Substitutions in an antibody Fv against a Spo0E family protein

The target is an aspartyl-phosphate phosphatase Spo0E family protein from Paenibacillus.

Target sequence: MENLNAPKDIHNLNAPEDIHNQIQALLVDLEELRSQMEKLGSELGMLSEEVLEVSQRLDVKINEYILLTKQLKDIKNRLPK

Starting Fv, with the heavy chain (HC) and light chain (LC) each numbered sequentially: VH: EVKLLESGPGLVQPSQTLSLTCTVSGFSLTSYGVSWVRQPPGKGLEWIAAIDYGGNTEYNSALKSRLSINRDTSKSQVFLKMNSLQTEDTAIYFCTREFIPGMLEYWGPGTMVTVSS VL: DIQMTQSPPSLSASLGDKVTITCQASQDIVGFLAWYQQKPGKAPRQLIRYTGLLLLGTPSRFSGSGSGRDFSFSISNVASEDIASYYCLQEDDLLTFGAGTKLEIK

Modelled complex:
Amino acid sequence: MENLNAPKDIHNLNAPEDIHNQIQALLVDLEELRSQMEKLGSELGMLSEEVLEVSQRLDVKINEYILLTKQLKDIKNRLPK
Amino acid sequence: EVKLLESGPGLVQPSQTLSLTCTVSGFSLTSYGVSWVRQPPGKGLEWIAAIDYGGNTEYNSALKSRLSINRDTSKSQVFLKMNSLQTEDTAIYFCTREFIPGMLEYWGPGTMVTVSS
Amino acid sequence: DIQMTQSPPSLSASLGDKVTITCQASQDIVGFLAWYQQKPGKAPRQLIRYTGLLLLGTPSRFSGSGSGRDFSFSISNVASEDIASYYCLQEDDLLTFGAGTKLEIK
């Protein structure tokens, strides 16, 4: 079991109620997964099982980002101007 | 290695149609989108059009009536067409790889288009 | 469409200064704003996205802040390699660049 008192993920210490922090965390995750996919592709080939697995995880994160940004735009559009 | 390269006519006359090609390598157009950005000499950047990895298109609203963006994924090419050219369309035209909207990472060297009588 | 008002259009700084560039959107863009650097004769490079998130390779002396309609970009400890034009880009609805800020070292 990981040490619960260690800052194993400083984004969780600032994570939050604040939707801006959620967007930033998703963008960090997207960049990490994309960087991983590109590294594996250069090492093992773009058709490898390892690249496919990371690509599927990347697609999931892209969908999460799209949904979160859509929710933000829906909330923004309901507020008085 | 990710590369993008623009090609086009260089010099065109007013009222003619501009046709530009962005040829890409090191990635698939089914995995990433492409945006076009132009820059008049000595001036700022202007986004003009995009086509995403799914083939969906978006256009700068002020230019939309004159623009068409298409692609051929099997040839790794993206095409930009702009009708009714005017001298203010003189600019360097860049194509750039787009991961998510606004994330413009890899850029071509740009191609100069001069619109002059 | 969303208009972006970037200021100043140019600025001159001494080495080691802190400089600040601002962008104002014509409507609330939440935090969907990026900052690009373009050195003379080169293609632009993204430095910051989503207001203040530094991309890999962006020196920590660069920073961004703001929300809603009002955004700032700062360079602390300006260096000679920072001679460039800087552009904000709104990413909320289509894409709109600010007019740019040319930074020179005096």

All structures and binding outcomes here are computational predictions, and none has been measured.

What happens when the starting design, the first template, receives HC Y53→R in CDR-H2?

The variant is superior by the score and becomes the template. The tyrosine has no steady contact with the target, whereas the arginine forms a salt bridge with target D59 and lies against I62. Elsewhere, LC R49 gains a hydrogen bond to target Y65. A long, positive side chain suits an acidic residue beside a hydrophobic one, but this step cannot separate the value of adding arginine from that of removing tyrosine.

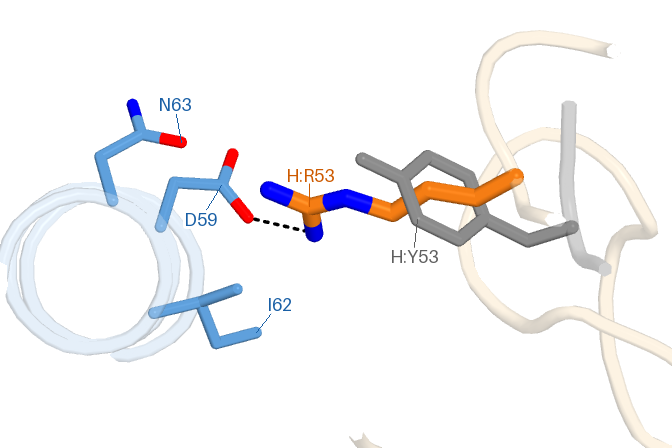
HC Y53→R, with the old side chain in gray, the new one in orange and target D59, I62 and N63 in blue. These views use one predicted model apiece and draw its polar contacts as dashes; a bond that most other predictions lack is treated as absent in the text.

How does HC E105→D, which shortens an acidic side chain in CDR-H3, fare?

By the score it is far superior, and it is carried forward. Glutamate forms a salt bridge with target R34 but also sits near the negative charge of target E31. Aspartate keeps the bridge without that close approach, which probably relieves repulsion.

The surroundings shift too, and may contribute. The LC L56 backbone gains a hydrogen bond to target E31, LC F32 meets target K73, and LC R49 trades its bond to target Y65 for one to the backbone of target L27. HC F99 loses contact with target I62.

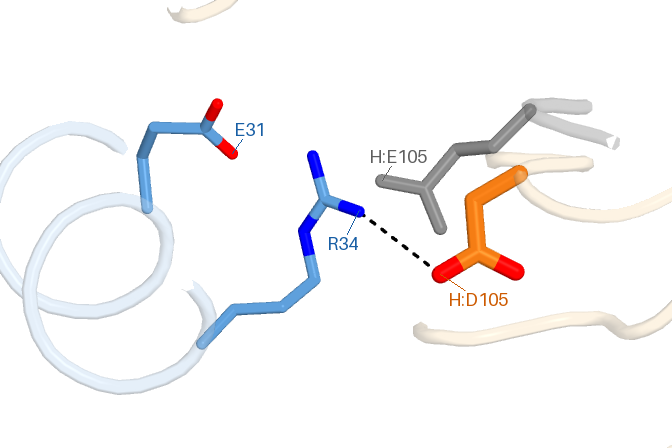
HC E105→D beside target E31 and R34.

What does HC I100→V do in the same loop?

It scores about level with the template, so isoleucine stays. Isoleucine rests against target L30, I62 and Y65, and the smaller valine retains I62 and Y65. HC R53 also picks up a hydrogen bond to the backbone of target D59. This hydrophobic patch appears to tolerate a slightly smaller branched side chain.

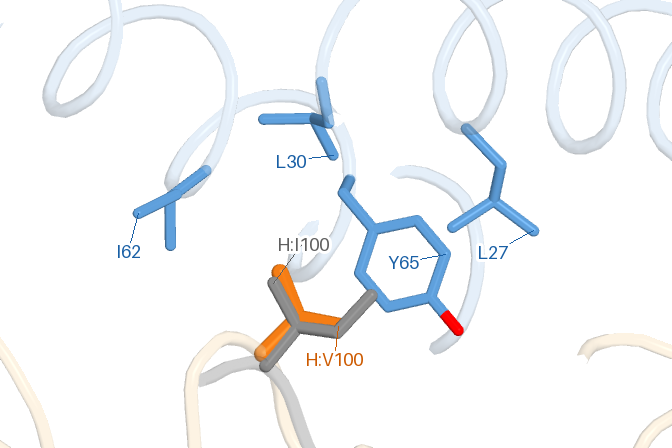
HC I100→V among target L27, L30, I62 and Y65.

What follows from HC D105→L, a nonpolar residue of similar shape in CDR-H3?

The result is inferior by the score, and aspartate is retained. Leucine still touches target R34 but cannot form a salt bridge with it. LC L53 shifts from target Q24 to V28, and HC R97 no longer sits near the like charge of target R34. Taken together, the variants at HC 105 suggest that the position needs both a negative charge and a short reach.

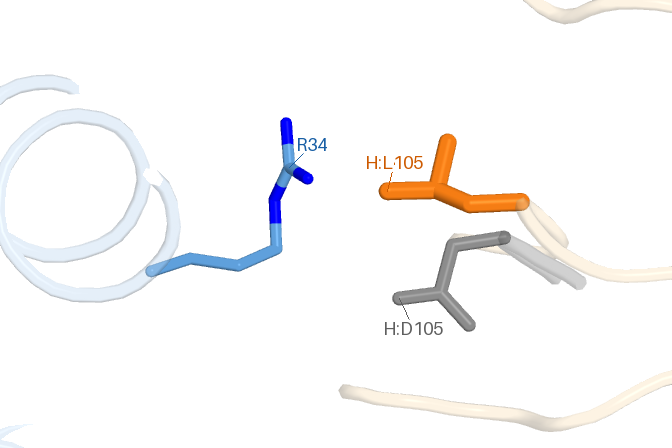
HC D105→L next to target R34.

How does the design respond to a new charge in CDR-L1, LC V30→D?

The score is essentially unchanged, and the template keeps valine. A hydrophobic contact with target L72 gives way to contact with target H20 and a salt bridge with K76. Among other shifts, HC R53 bonds to the backbone of target D59, while LC F32 loses target K73 and LC R49 loses its bond to target L27. The gains and losses may simply offset each other.

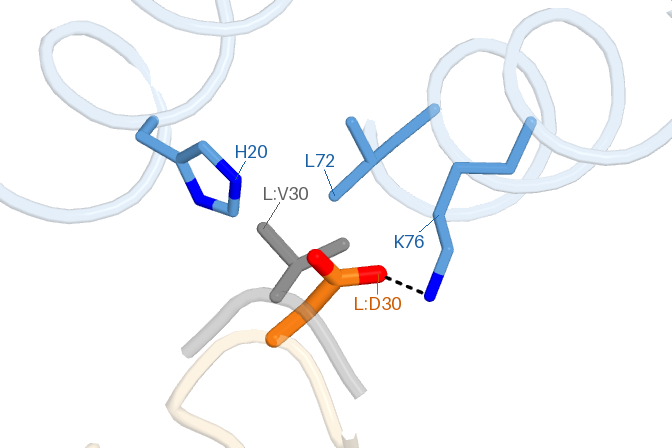
LC V30→D with target H20, L72 and K76.

What about LC D28→Y, which puts an aromatic ring in CDR-L1?

It is neither superior nor inferior by the score and is not adopted. Both residues make a backbone hydrogen bond to target K76. Tyrosine also leans against that lysine, while LC Y50 loses its packing against target H20. A bond made through the backbone needs no particular side chain, which may explain the tolerance.

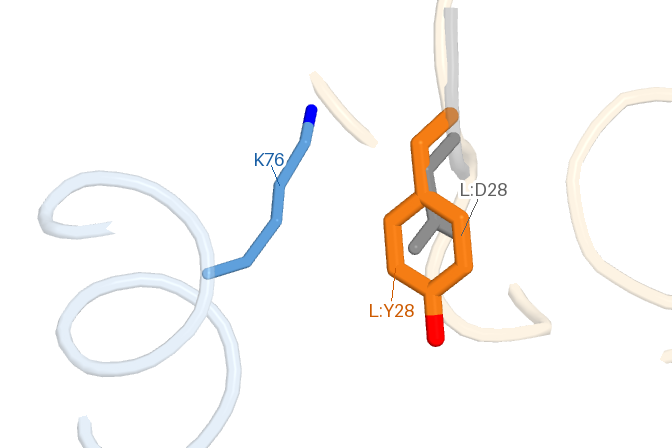
LC D28→Y beside target K76.

Where does LC L55→W, in CDR-L2, leave the design?

This step is inferior by the score, so leucine remains. Leucine lies against target E31, and tryptophan extends to target R34 as well, while LC R49 loses its packing against target L27. The bulky ring may disturb the fit around these charged residues, although the contacts do not establish the cause.

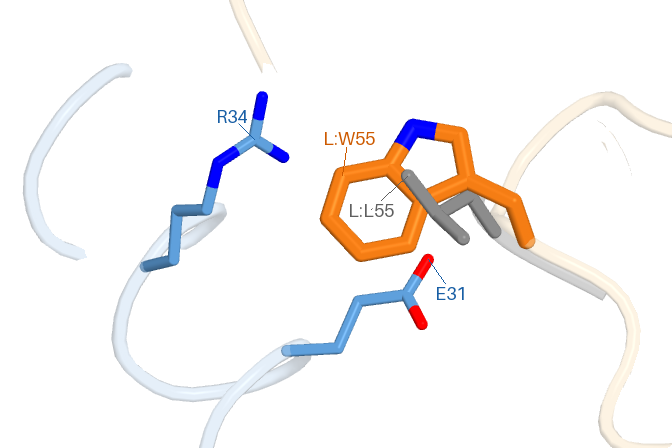
LC L55→W near target E31 and R34.

What is the effect of HC R53→S, back in CDR-H2?

Variant and template score about the same, and arginine stays. In the template, arginine forms a salt bridge with target D59, touches I62 and hydrogen-bonds to N63. Serine makes no steady contact at all, so those interactions appear dispensable here. The earlier gain may have come from removing tyrosine, or arginine may matter less once HC D105 is present.

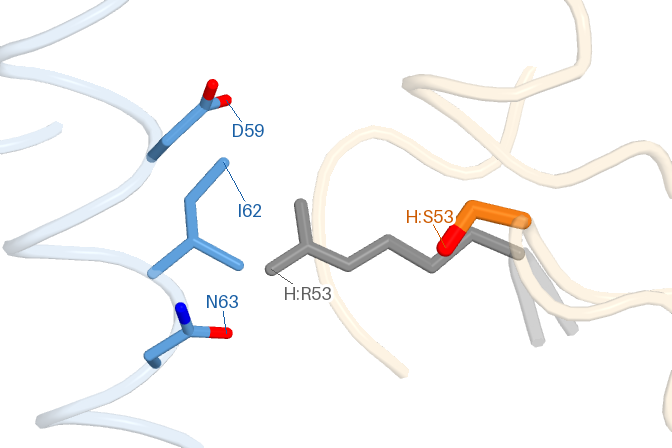
HC R53→S with target D59, I62 and N63.

How does LC L55→I, which moves a branch point in CDR-L2, compare?

It is on a par with the template by the score and is set aside. Isoleucine only grazes target E31 and R34, where leucine sits firmly against E31. Since looser contact is tolerated and tryptophan is not, avoiding bulk seems more important here than close packing.

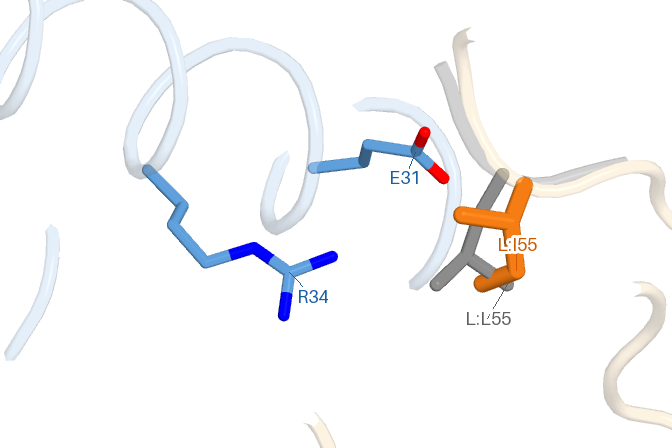
LC L55→I beside target E31 and R34.

What comes of LC V30→N, a neutral polar substitution in CDR-L1?

The score hardly moves, and valine is again kept. Asparagine contacts target K76 in place of L72, and LC F32 loses touch with target K73. With valine, aspartate and asparagine all scoring alike, this position shows no clear preference among these small side chains.

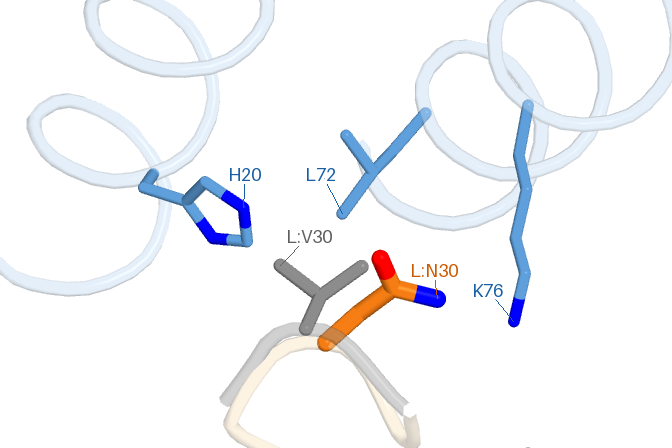
LC V30→N among target H20, L72 and K76.

What does LC E91→D do in CDR-L3?

The score rates it superior, and it joins the template. Glutamate and aspartate both make a backbone hydrogen bond to target K73, so the direct contact does not explain the gain. Elsewhere, HC R97 is no longer close to the positive charge of target R34. A subtle repositioning might ease repulsion, but the same separation occurs with HC D105→L and LC V30→D without a net benefit.

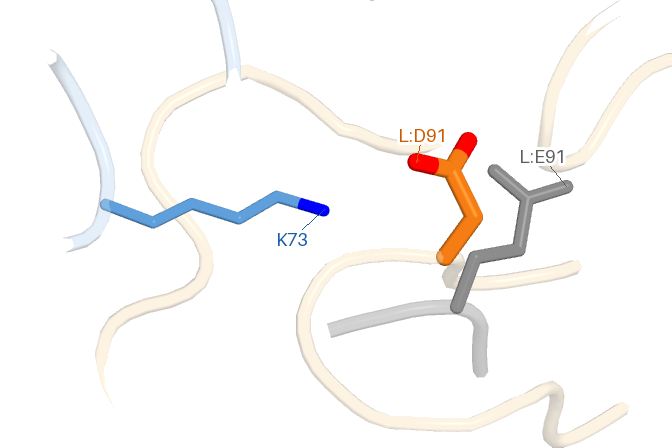
LC E91→D next to target K73.

What happens when LC Y50→F removes a hydroxyl group from CDR-L2?

The variant is comparable by the score, leaving tyrosine in place. Phenylalanine gives up the hydrogen bond to target H20 but still covers target H20, I23, Q24 and L27. The aromatic ring therefore seems to supply most of what this position contributes.

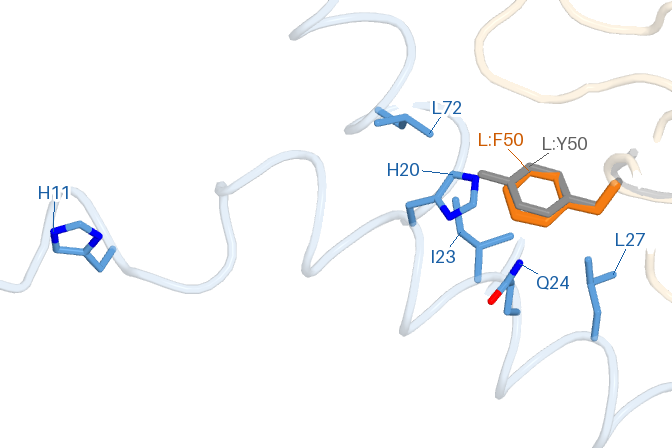
LC Y50→F with target residues including H20, I23, Q24 and L27.

How does LC G52→N, which adds a side chain to the same loop, turn out?

It makes no clear difference to the score, and glycine stays. Glycine has no lasting contact with the target, and asparagine merely brushes target Q24. The position probably lies too far toward the rim for the amide to find a useful partner.

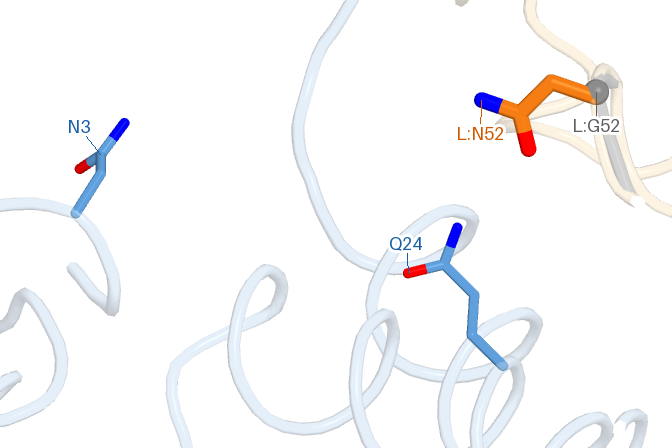
LC G52→N with target N3 and Q24.

What results from LC R49→G, in the framework just before CDR-L2?

The design holds about level by the score, and the template is unchanged. Arginine lies along target L27 and hydrogen-bonds to its backbone, while glycine does neither. Packing is also lost between HC M103 and target R34, LC Y50 and target H20, and LC L53 and target Q24. The contacts do not explain why so much can go at so little cost.

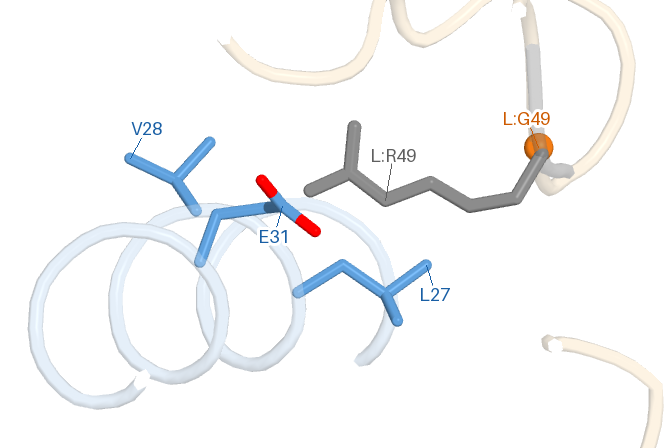
LC R49→G near target L27, V28 and E31.

What does neutralizing a CDR-L1 charge with LC D28→N do?

By the score, the two designs are about equal, so aspartate remains. Either residue rests against target K76 and makes a backbone hydrogen bond to it. Nearby, LC V30 takes over from LC Y50 in packing against target H20. As the tyrosine variant also suggests, a negative charge at LC 28 seems unnecessary despite the neighboring lysine.

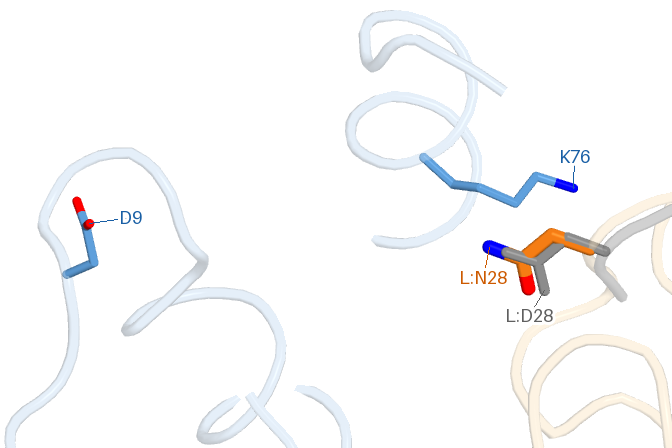
LC D28→N with target D9 and K76.

How does HC F99→L, from aromatic to aliphatic in CDR-H3, fare?

It proves inferior by the score, and phenylalanine is retained. The ring contacts target L30, R34 and L58, whereas leucine keeps L58 and gains I62 but loses L30 and R34. Elsewhere, HC P101 loses target Y65, LC R49 loses its bond to target L27, and LC L53 moves from target Q24 to V28. The broad ring probably fills the space between the target helices in a way that leucine cannot.

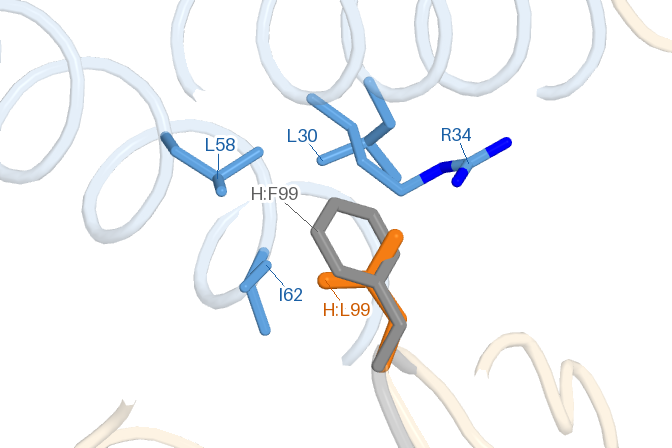
HC F99→L among target L30, R34, L58 and I62.

What is the outcome of LC T51→Q, a longer polar side chain in CDR-L2?

The score stays about where it is, and threonine is kept. Neither residue makes steady contact with the target, though LC Y50 loses its packing against target H20. The extra length apparently reaches nothing useful.

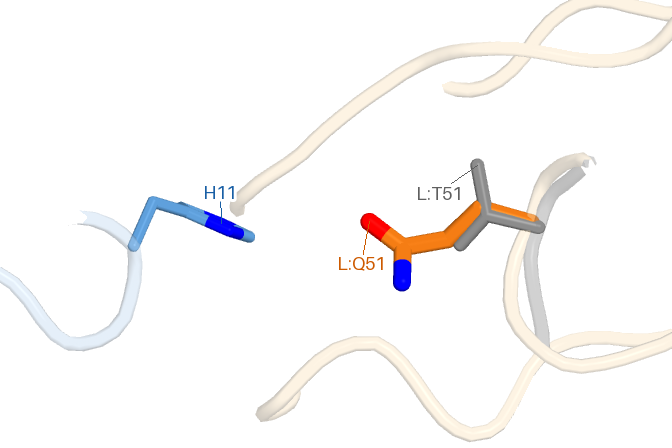
LC T51→Q with target H11.

The best design overall carries HC Y53→R + HC E105→D + LC E91→D. It is far superior to the starting design by the score, and its interface is predicted with confidence.

Final sequence: VH: EVKLLESGPGLVQPSQTLSLTCTVSGFSLTSYGVSWVRQPPGKGLEWIAAIDRGGNTEYNSALKSRLSINRDTSKSQVFLKMNSLQTEDTAIYFCTREFIPGMLDYWGPGTMVTVSS VL: DIQMTQSPPSLSASLGDKVTITCQASQDIVGFLAWYQQKPGKAPRQLIRYTGLLLLGTPSRFSGSGSGRDFSFSISNVASEDIASYYCLQDDDLLTFGAGTKLEIK

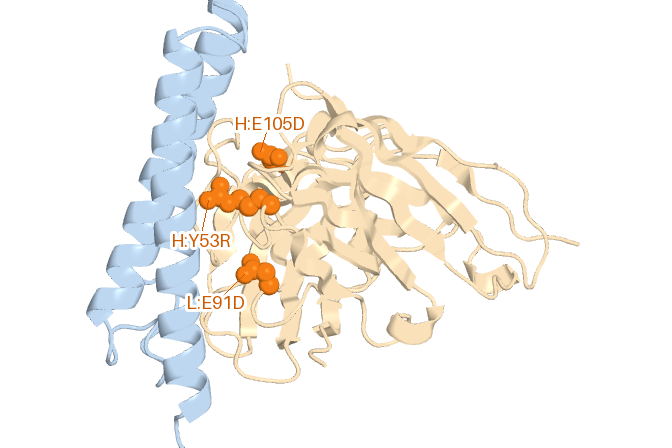
The whole final complex, with the target in pale blue, the binder in pale orange and the side chains that differ from the start as orange spheres.

What does this target want from a binder?

The predictions favor a CDR-H3 that combines hydrophobic packing with a precisely placed charge. HC 105 does best as aspartate, which pairs with target R34 and stays clear of E31, although it lies near target E38. HC 99 does better as phenylalanine than as leucine against target L30, R34 and L58. Beside it, either isoleucine or valine at HC 100 can cover target I62 and Y65.

On the LC, the predictions favor aspartate over glutamate at position 91, for reasons that remain unclear, and a medium-sized aliphatic residue at position 55, beside target E31. Either tyrosine or phenylalanine serves at LC 50, along the target helix from H20 to L27. LC F32 and LC D92 contact the target stretch from T69 to K76, but their importance is untested.

There is more freedom at LC 28, 30, 49, 51 and 52, where the substitutions tried leave predicted binding about the same. At HC 53, arginine is favored over tyrosine, yet serine does about as well in a later template, so a modeled salt bridge need not improve predicted affinity. The choices to avoid, according to the predictions, are a longer acid or a leucine at HC 105, loss of the ring at HC 99, and the bulk of tryptophan at LC 55.